Engineer: A histidine on a loop stands out at this site, among several arginines and serines. The target is a putative AraC family transcriptional regulator from Mycobacteriales, possibly just one domain of it, and the binder is a 94-residue minibinder.

Target sequence: MGISSFHKQFRAVTAMSPIQYQKRIRLQEARLQLFKRPHDIAAVSHSVGYSSASQFSREYRREFGVAPSADALRMRQEGQATA

Starting binder: SAVEELAEYLEELIKKANVSEEDAGFLTASMDEVLDVVFGPEKEESFPGKSEEERKKQAIDFIKMVFAPYKEHSDPNVKKAAEEIKNALIKAVQ

Modelled complex:
């Protein structure tokens, strides 16, 4: 199996492992869904593949610097102010 | 359990807060995130402080971060409910 060669090539292009890249994509998708449905955070986390709300919260905070529930509320408040 | 009793108390507080269904949804989502992260089975992974006191401070700072946007909410009933929930959760950490 050529998994080792794929991982080297992936890291050279993206500066991260395939698993880390997939997590980043999941989190960006989750944030977009929170913008659309800001108070349904559990549903958003499950829709992007998290089985643990605690893990989702941790990884979201690591990626975006803010808790998902706090980000959702701010996006709602800012969306209403700019509408 | 004590966590379940706290959750039931806070859910009743939200129900009686005289807020819209949408605002109750936000308050519930904020409360549930804290309960999962601070009081759930993975809490040590969320707060890797070296001492119990450091981990408690990290948990309290997290609770404050979750509820911070409510300070600028236009509905005073929502602001009041958020403050009460935040304070109850912080007290439960201590």
């Amino acid at each position: 199996m050529g998994i080792s060669s794929f991982h080297k090539q992936f890291r050279a292009v993206t500066a991260m492992s395939p698993i880390q890249y997939q997590k980043r994509i999941r989190l960006q998708e989750a944030r977009l869904q929170l913008f659309k449905r800001p108070h349904d955070i559990a549903a958003v986390s499950h829709s992007v593949g998290y089985s643990s709300a605690s893990q989702f919260s941790r990884e979201y905070r690591r990626e975006f610097g803010v808790a998902p529930s706090a980000d959702a509320l701010r996006m709602r408040q800012e969306g209403q102010a700019t509408a | 359990s004590a966590v379940e009793e706290l959750a039931e108390y806070l859910e009743e507080l939200i129900k009686k807060a005289n807020v819209s269904e949408e605002d109750a949804g936000f308050l519930t989502a904020s409360m549930d995130e804290v309960l999962d992260v601070v009081f759930g089975p993975e809490k040590e992974e969320s707060f890797p402080g070296k001492s119990e006191e450091e981990r408690k401070k990290q948990a309290i700072d997290f609770i404050k971060m979750v509820f911070a946007p409510y300070k600028e909410h236009s509905d005073p009933n929502v602001k009041k409910a958020a403050e009460e929930i935040k304070n109850a959760l912080i007290k439960a950490v201590q």

Analyst: That histidine is the target's H39. Every structure and outcome here comes from a prediction model, and no binding has been measured. Each design is compared with the incumbent, the best one so far.

Engineer: The first design combines E33A, V37T and E42Q. The binder's E33 hydrogen-bonds to target S57 and S69, V37 rests against S54, and E42 hydrogen-bonds to S52 and forms a salt bridge with R58.

Analyst: The combination is predicted to be very damaging, and the binder cannot be placed reliably. Removing two carboxylates from a patch of serines and arginine may be the cause, but the mutations cannot be judged separately.

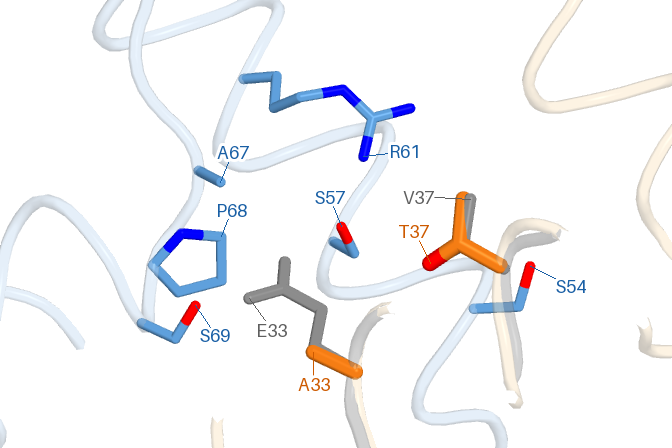
E33A and V37T on the earlier pose near target S54, S57 and S69, with old side chains gray, new ones orange and target residues blue. In every panel, a dashed line is a polar contact in that particular model; a bond that most other predictions lack is treated as absent in the text.

Engineer: What about Y70Q? That tyrosine, on the binder's third helix, lies against target L73.

Analyst: It scores far below the incumbent, with no dependable binding position. An aromatic ring can cover a leucine well, and a flexible, polar glutamine is probably a poor substitute.

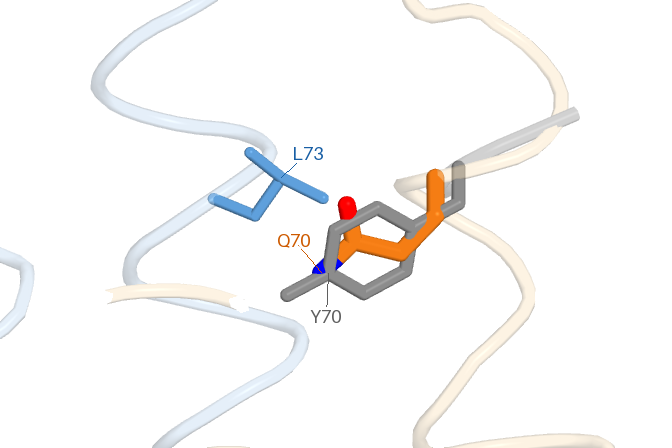
Y70Q overlaid on the earlier pose, beside target L73.

Engineer: E22D shortens a glutamate on the binder's second helix that touches target R76 and forms a salt bridge with it.

Analyst: This is expected to enhance affinity, and it becomes the incumbent. D22 keeps the salt bridge and now also meets target H39, with hydrogen bonds that include one through the backbone. The shorter side chain seems to hold its charge where it can serve both partners.

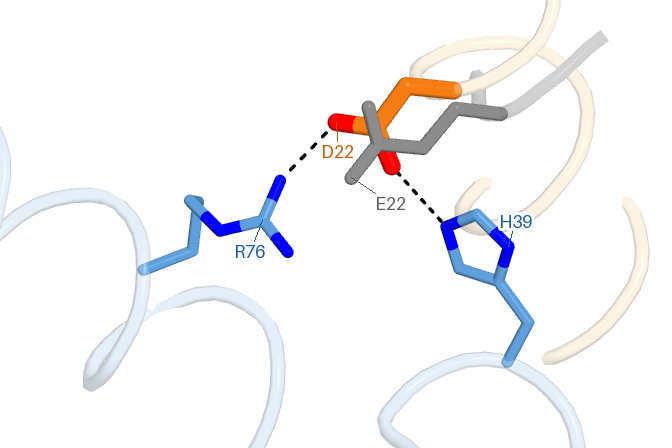
E22D with target H39 and R76.

Engineer: Next come F26Y, E42V and F62V together. The binder's F26 nestles among target P38, H39, A72, L73 and R76. E42 bonds to S52, S54 and R58, and F62 leans on R61.

Analyst: Affinity is expected to fall sharply, and no convincing complex emerges. The design adds a hydroxyl to a largely nonpolar pocket, removes a charge and replaces a ring with a small side chain. Any of these could be responsible.

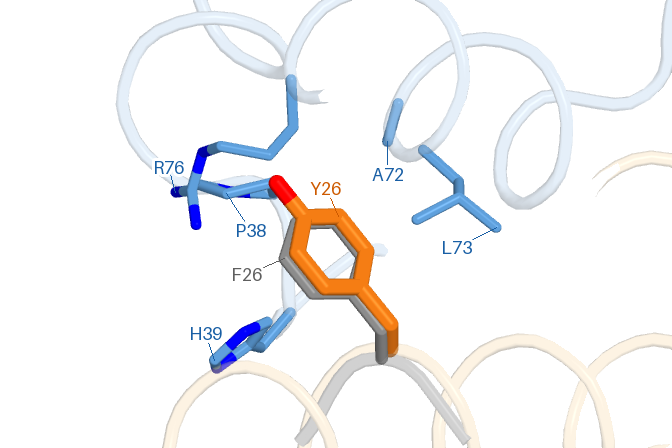
F26Y overlaid on the earlier pose, among target P38, H39, A72, L73 and R76.

Engineer: And A29Y? The alanine, on the binder's second helix, touches target H39.

Analyst: That one is predicted to be severely damaging. The binder's placement becomes uncertain, probably because a gap that suits a methyl group has no room for a tyrosine ring.

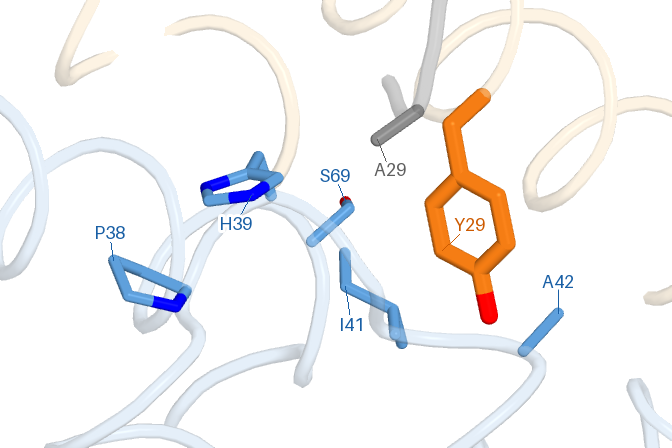
A29Y near target P38, H39, I41 and S69.

Engineer: One turn back along that helix, G25N replaces a glycine that only grazes target H39.

Analyst: The design scores well below the incumbent. N25 does contact H39, and binder D23 gains a salt bridge to target R76. However, D22 loses its close fit and backbone hydrogen bond with H39, and E42 loses its salt bridge to R58. The added side chain may push the helix off its seat.

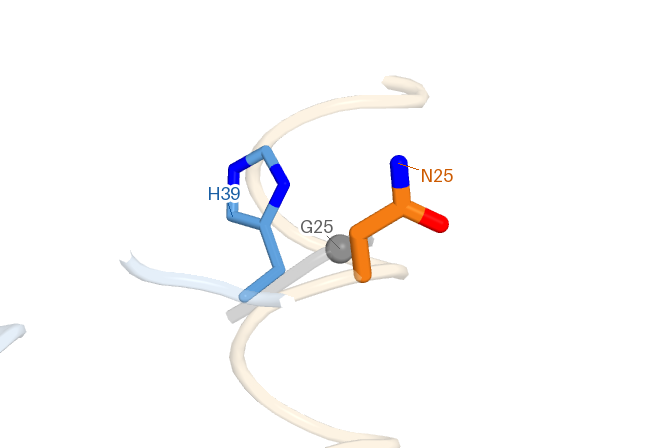
G25N beside target H39.

Engineer: M65E changes a methionine on the binder's third helix that lies against target R61 and A67.

Analyst: It is predicted to be advantageous and is carried forward with D22. E65 forms a salt bridge with R61 and a hydrogen bond to the backbone of A67. A carboxylate can answer the arginine's charge as methionine cannot, which may explain the gain.

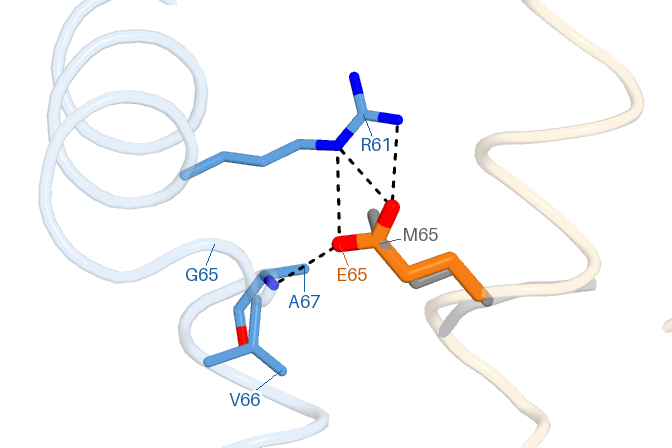
M65E with target R61, V66 and A67.

Engineer: How does F26L fare alone? The binder's ring contacts target P38, H39, A72, L73 and R76.

Analyst: It is expected to reduce affinity greatly. Leucine still reaches P38, H39 and R76, but not A72 or L73, and binder S46 loses its hydrogen bond to target R58. Being hydrophobic is apparently not enough without the reach to fill the pocket.

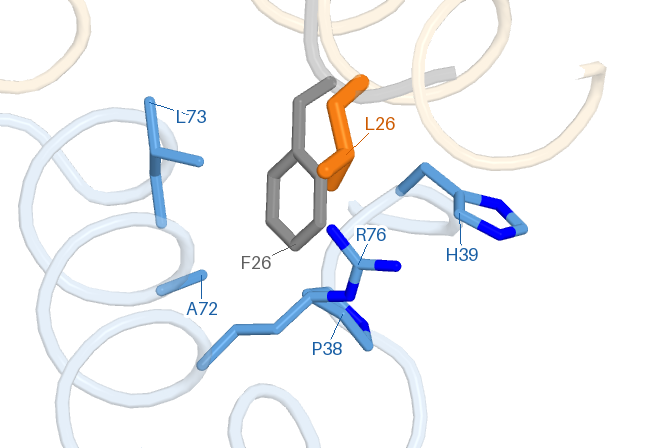
F26L among target P38, H39, A72, L73 and R76.

Engineer: Now D32N, P69L and S74K. The binder's P69, on its third helix, touches target A70, L73 and R74 and makes a backbone hydrogen bond with Q77. D32 and S74 have no lasting contact with the target.

Analyst: Together they score above the incumbent, so all three are kept. L69 lies against L73 and R74 but gives up A70 and Q77, while N32 and K74 remain uninvolved. Leucine may suit that nonpolar surface better, though the contacts show no obvious gain and no single mutation can take the credit.

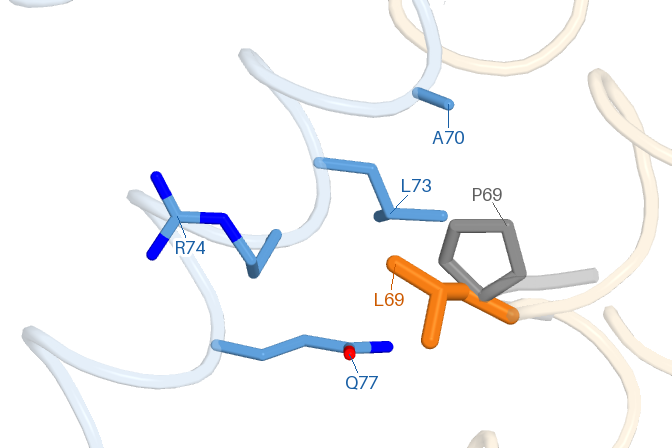
P69L with target A70, L73, R74 and Q77.

Engineer: E33R reverses a charge on the binder's second helix. The glutamate touches target P68 and hydrogen-bonds to S57 and to both the side chain and backbone of S69.

Analyst: The reversal is predicted to be highly damaging, leaving no trustworthy arrangement of the chains. Arginine donates hydrogen bonds where glutamate accepts them, and it brings positive charge near target R58 and R61, so it probably cannot rebuild the network.

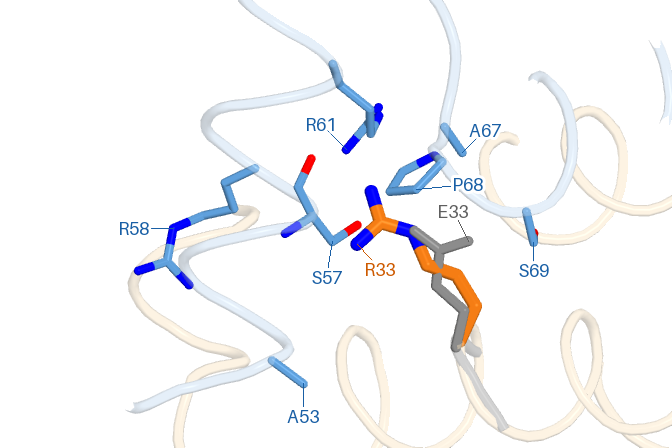
E33R overlaid on the earlier pose, near target S57, R58, R61, P68 and S69.

Engineer: In the binder's loop, E42D shortens the glutamate that hydrogen-bonds to target S52 and S54 and pairs with R58.

Analyst: It is predicted to be tolerated, with no clear gain, so E42 stays. Aspartate keeps the bonds to both serines but loses the salt bridge. That bridge seems dispensable, perhaps because binder E45 also pairs with R58 in the incumbent.

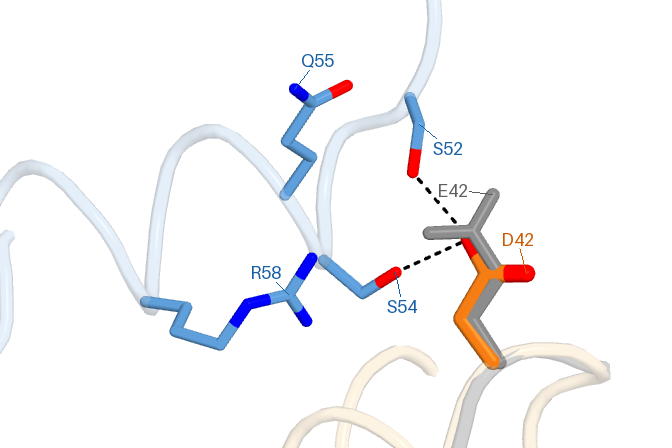
E42D with target S52, S54, Q55 and R58.

Engineer: What does E33I do in place of the glutamate that bonds to target S57 and S69?

Analyst: A steep drop in affinity is expected, and the binder finds no settled position. Isoleucine might cover target P68, but its side chain offers the serines no hydrogen-bonding partner.

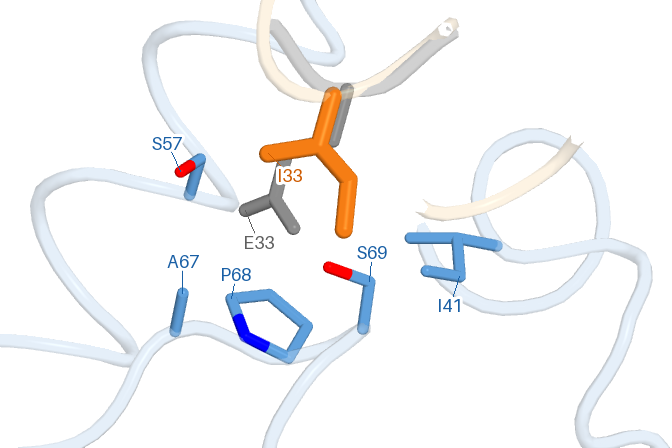
E33I overlaid on the earlier pose, near target I41, S57, P68 and S69.

Engineer: H73S alters a binder loop histidine that just brushes target Q77.

Analyst: It scores level with the incumbent and is not kept. Serine brushes Q77 just as lightly, so the position probably contributes little. Elsewhere, binder D23 pairs with target R76, E45 leans on R58 and E65 bonds to the A67 backbone, with no net benefit.

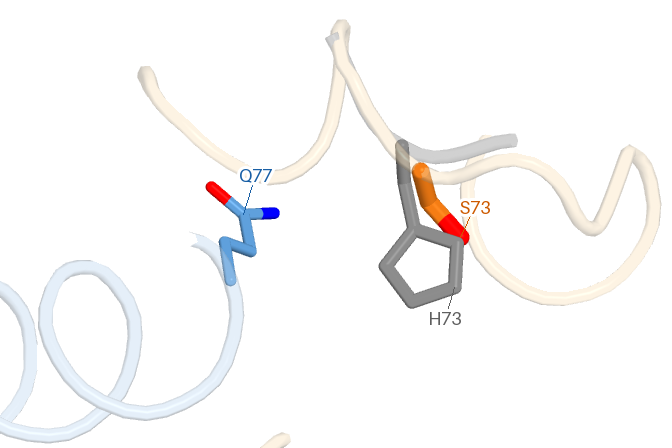
H73S beside target Q77.

Engineer: And K43R, at a binder loop lysine that makes no consistent contact with the target?

Analyst: Expected affinity is essentially unchanged, and the lysine stays. Arginine keeps the same charge and finds no partner on the target either.

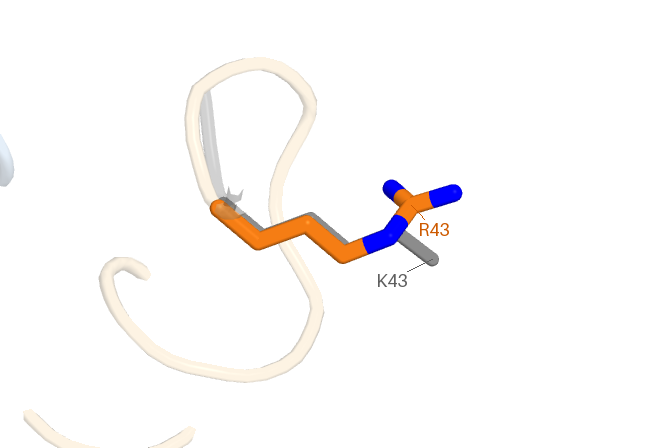
K43R, with no target residue close enough to show.

Engineer: K86V replaces a lysine on the binder's fourth helix, away from the interface.

Analyst: This is predicted to be tolerated, but it is not adopted. Valine is also out of contact, which likely explains why losing the charge matters so little.

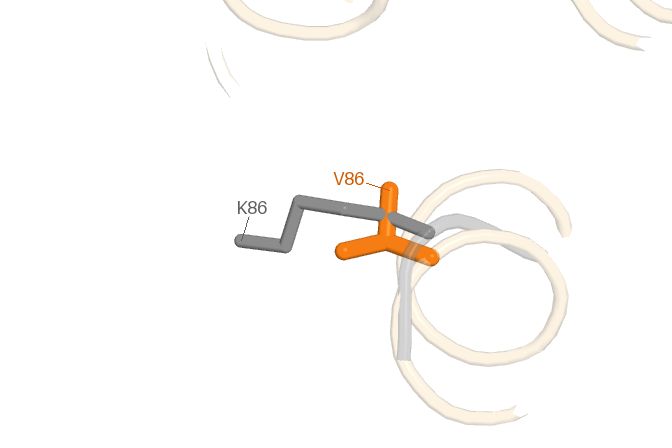
K86V, with no target residue nearby.

Engineer: E33V puts a small branched side chain where the binder's glutamate bonds to target S57 and S69.

Analyst: It scores far below the incumbent, and the model cannot dock it with confidence. Arginine, isoleucine and valine differ in size and charge, yet each is heavily penalized on its own. The common cause is probably loss of the carboxylate, which fits the earlier design containing E33A too.

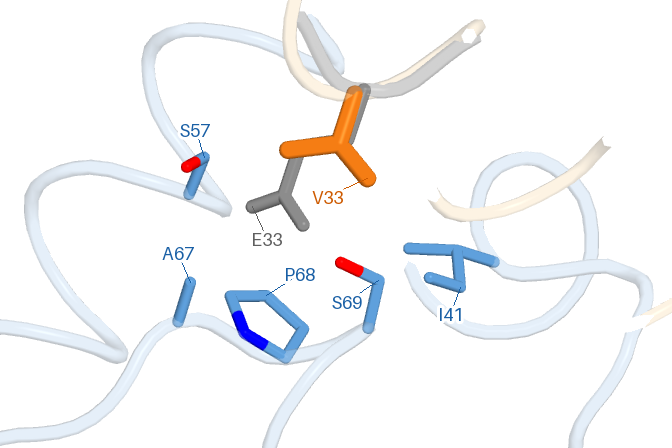
E33V overlaid on the earlier pose, near target I41, S57, P68 and S69.

Engineer: Take E11K, M31A and K43R together, in the binder's first helix, second helix and loop. None of the original residues holds a contact with the target.

Analyst: The set is predicted to be neutral, and the incumbent stands. The new residues stay clear of the target as well. Binder E65 loses its salt bridge to target R61, for no reason evident from the contacts, so that bridge may not be the whole explanation for the benefit of M65E.

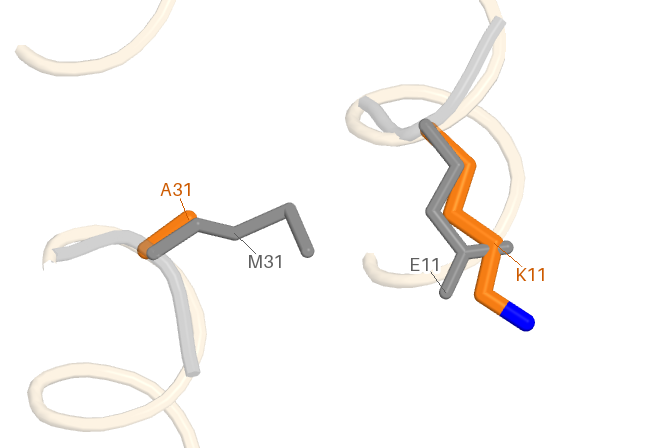
E11K and M31A, with no target residue in range.

Engineer: What about E42D, K43R and E72K? Of these binder residues, only E42 engages the target, through S52, S54 and R58.

Analyst: They score about even with the incumbent and are left out. D42 again holds the serines and releases R58, while R43 and K72 make no lasting contact. Binder L69 gains a backbone hydrogen bond to target Q77. The result supports the idea that either acidic residue can serve at position 42.

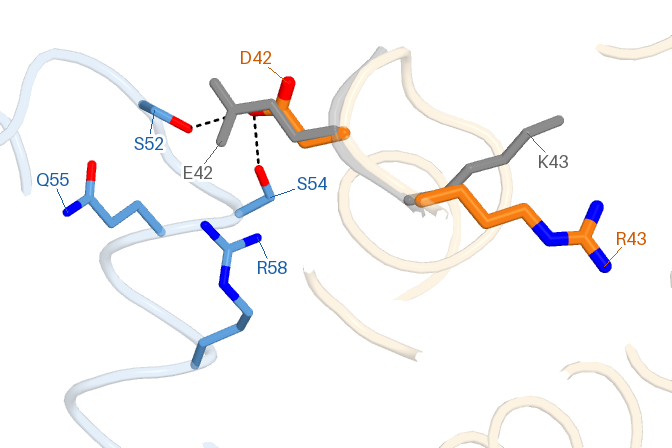
E42D and K43R near target S52, S54, Q55 and R58.

Engineer: F62Y adds a hydroxyl to a ring on the binder's third helix that rests against target R61 and A67.

Analyst: It is predicted to be tolerated without improvement, so F62 remains. Tyrosine keeps the contact with R61 and loses the one with A67. Either ring can presumably lie along the arginine.

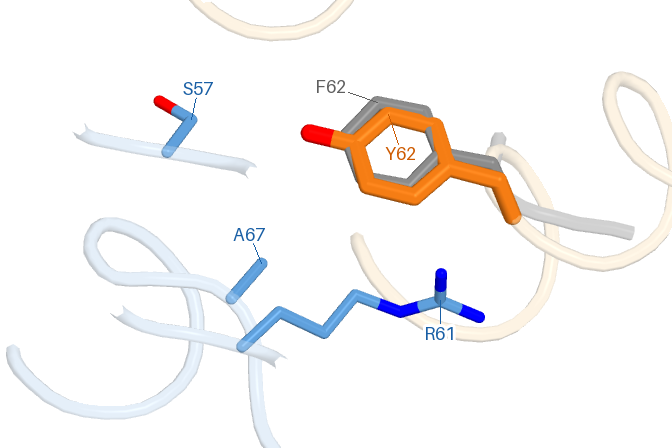
F62Y with target S57, R61 and A67.

Engineer: Which design comes out best overall?

Analyst: The one carrying E22D, D32N, M65E, P69L and S74K. It scores far above the starting design, and its interface is predicted with confidence.

Final binder: SAVEELAEYLEELIKKANVSEDDAGFLTASMNEVLDVVFGPEKEESFPGKSEEERKKQAIDFIKEVFALYKEHKDPNVKKAAEEIKNALIKAVQ

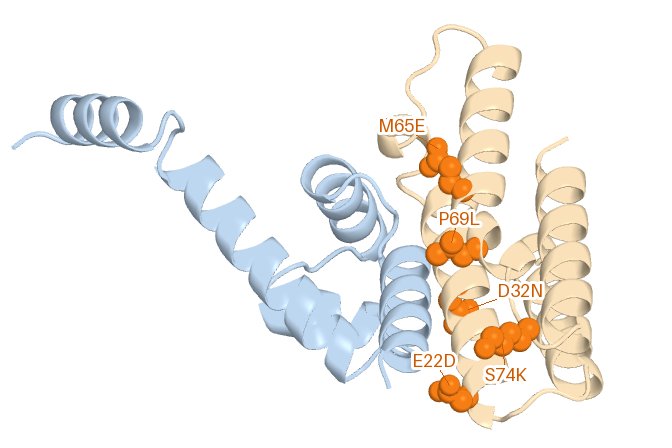
The final complex, with the target pale blue, the binder pale orange and side chains that differ from the start as orange spheres.

Engineer: So what does this target want from a binder?

Analyst: The predictions favor acidic residues facing its serines and arginines. Binder E33 is the clearest case, accepting hydrogen bonds from target S57 and S69. Aspartate is preferred to glutamate at position 22, where it reaches both H39 and R76, and glutamate to methionine at 65, beside R61. Position 42 takes either acid against S52 and S54, with binder E45 and S46 attending to R58.

They also favor well-fitted rings: binder F26 in the pocket formed by target P38, H39, A72, L73 and R76, Y70 against L73, and phenylalanine or tyrosine at 62 along R61. Leucine at binder position 69 is compatible with target L73 and R74, though its own contribution is unresolved.

They argue against adding bulk at binder G25 and A29, which sit close to target H39, against shrinking F26 or swapping Y70 for a polar chain, and against any basic or hydrophobic replacement for E33.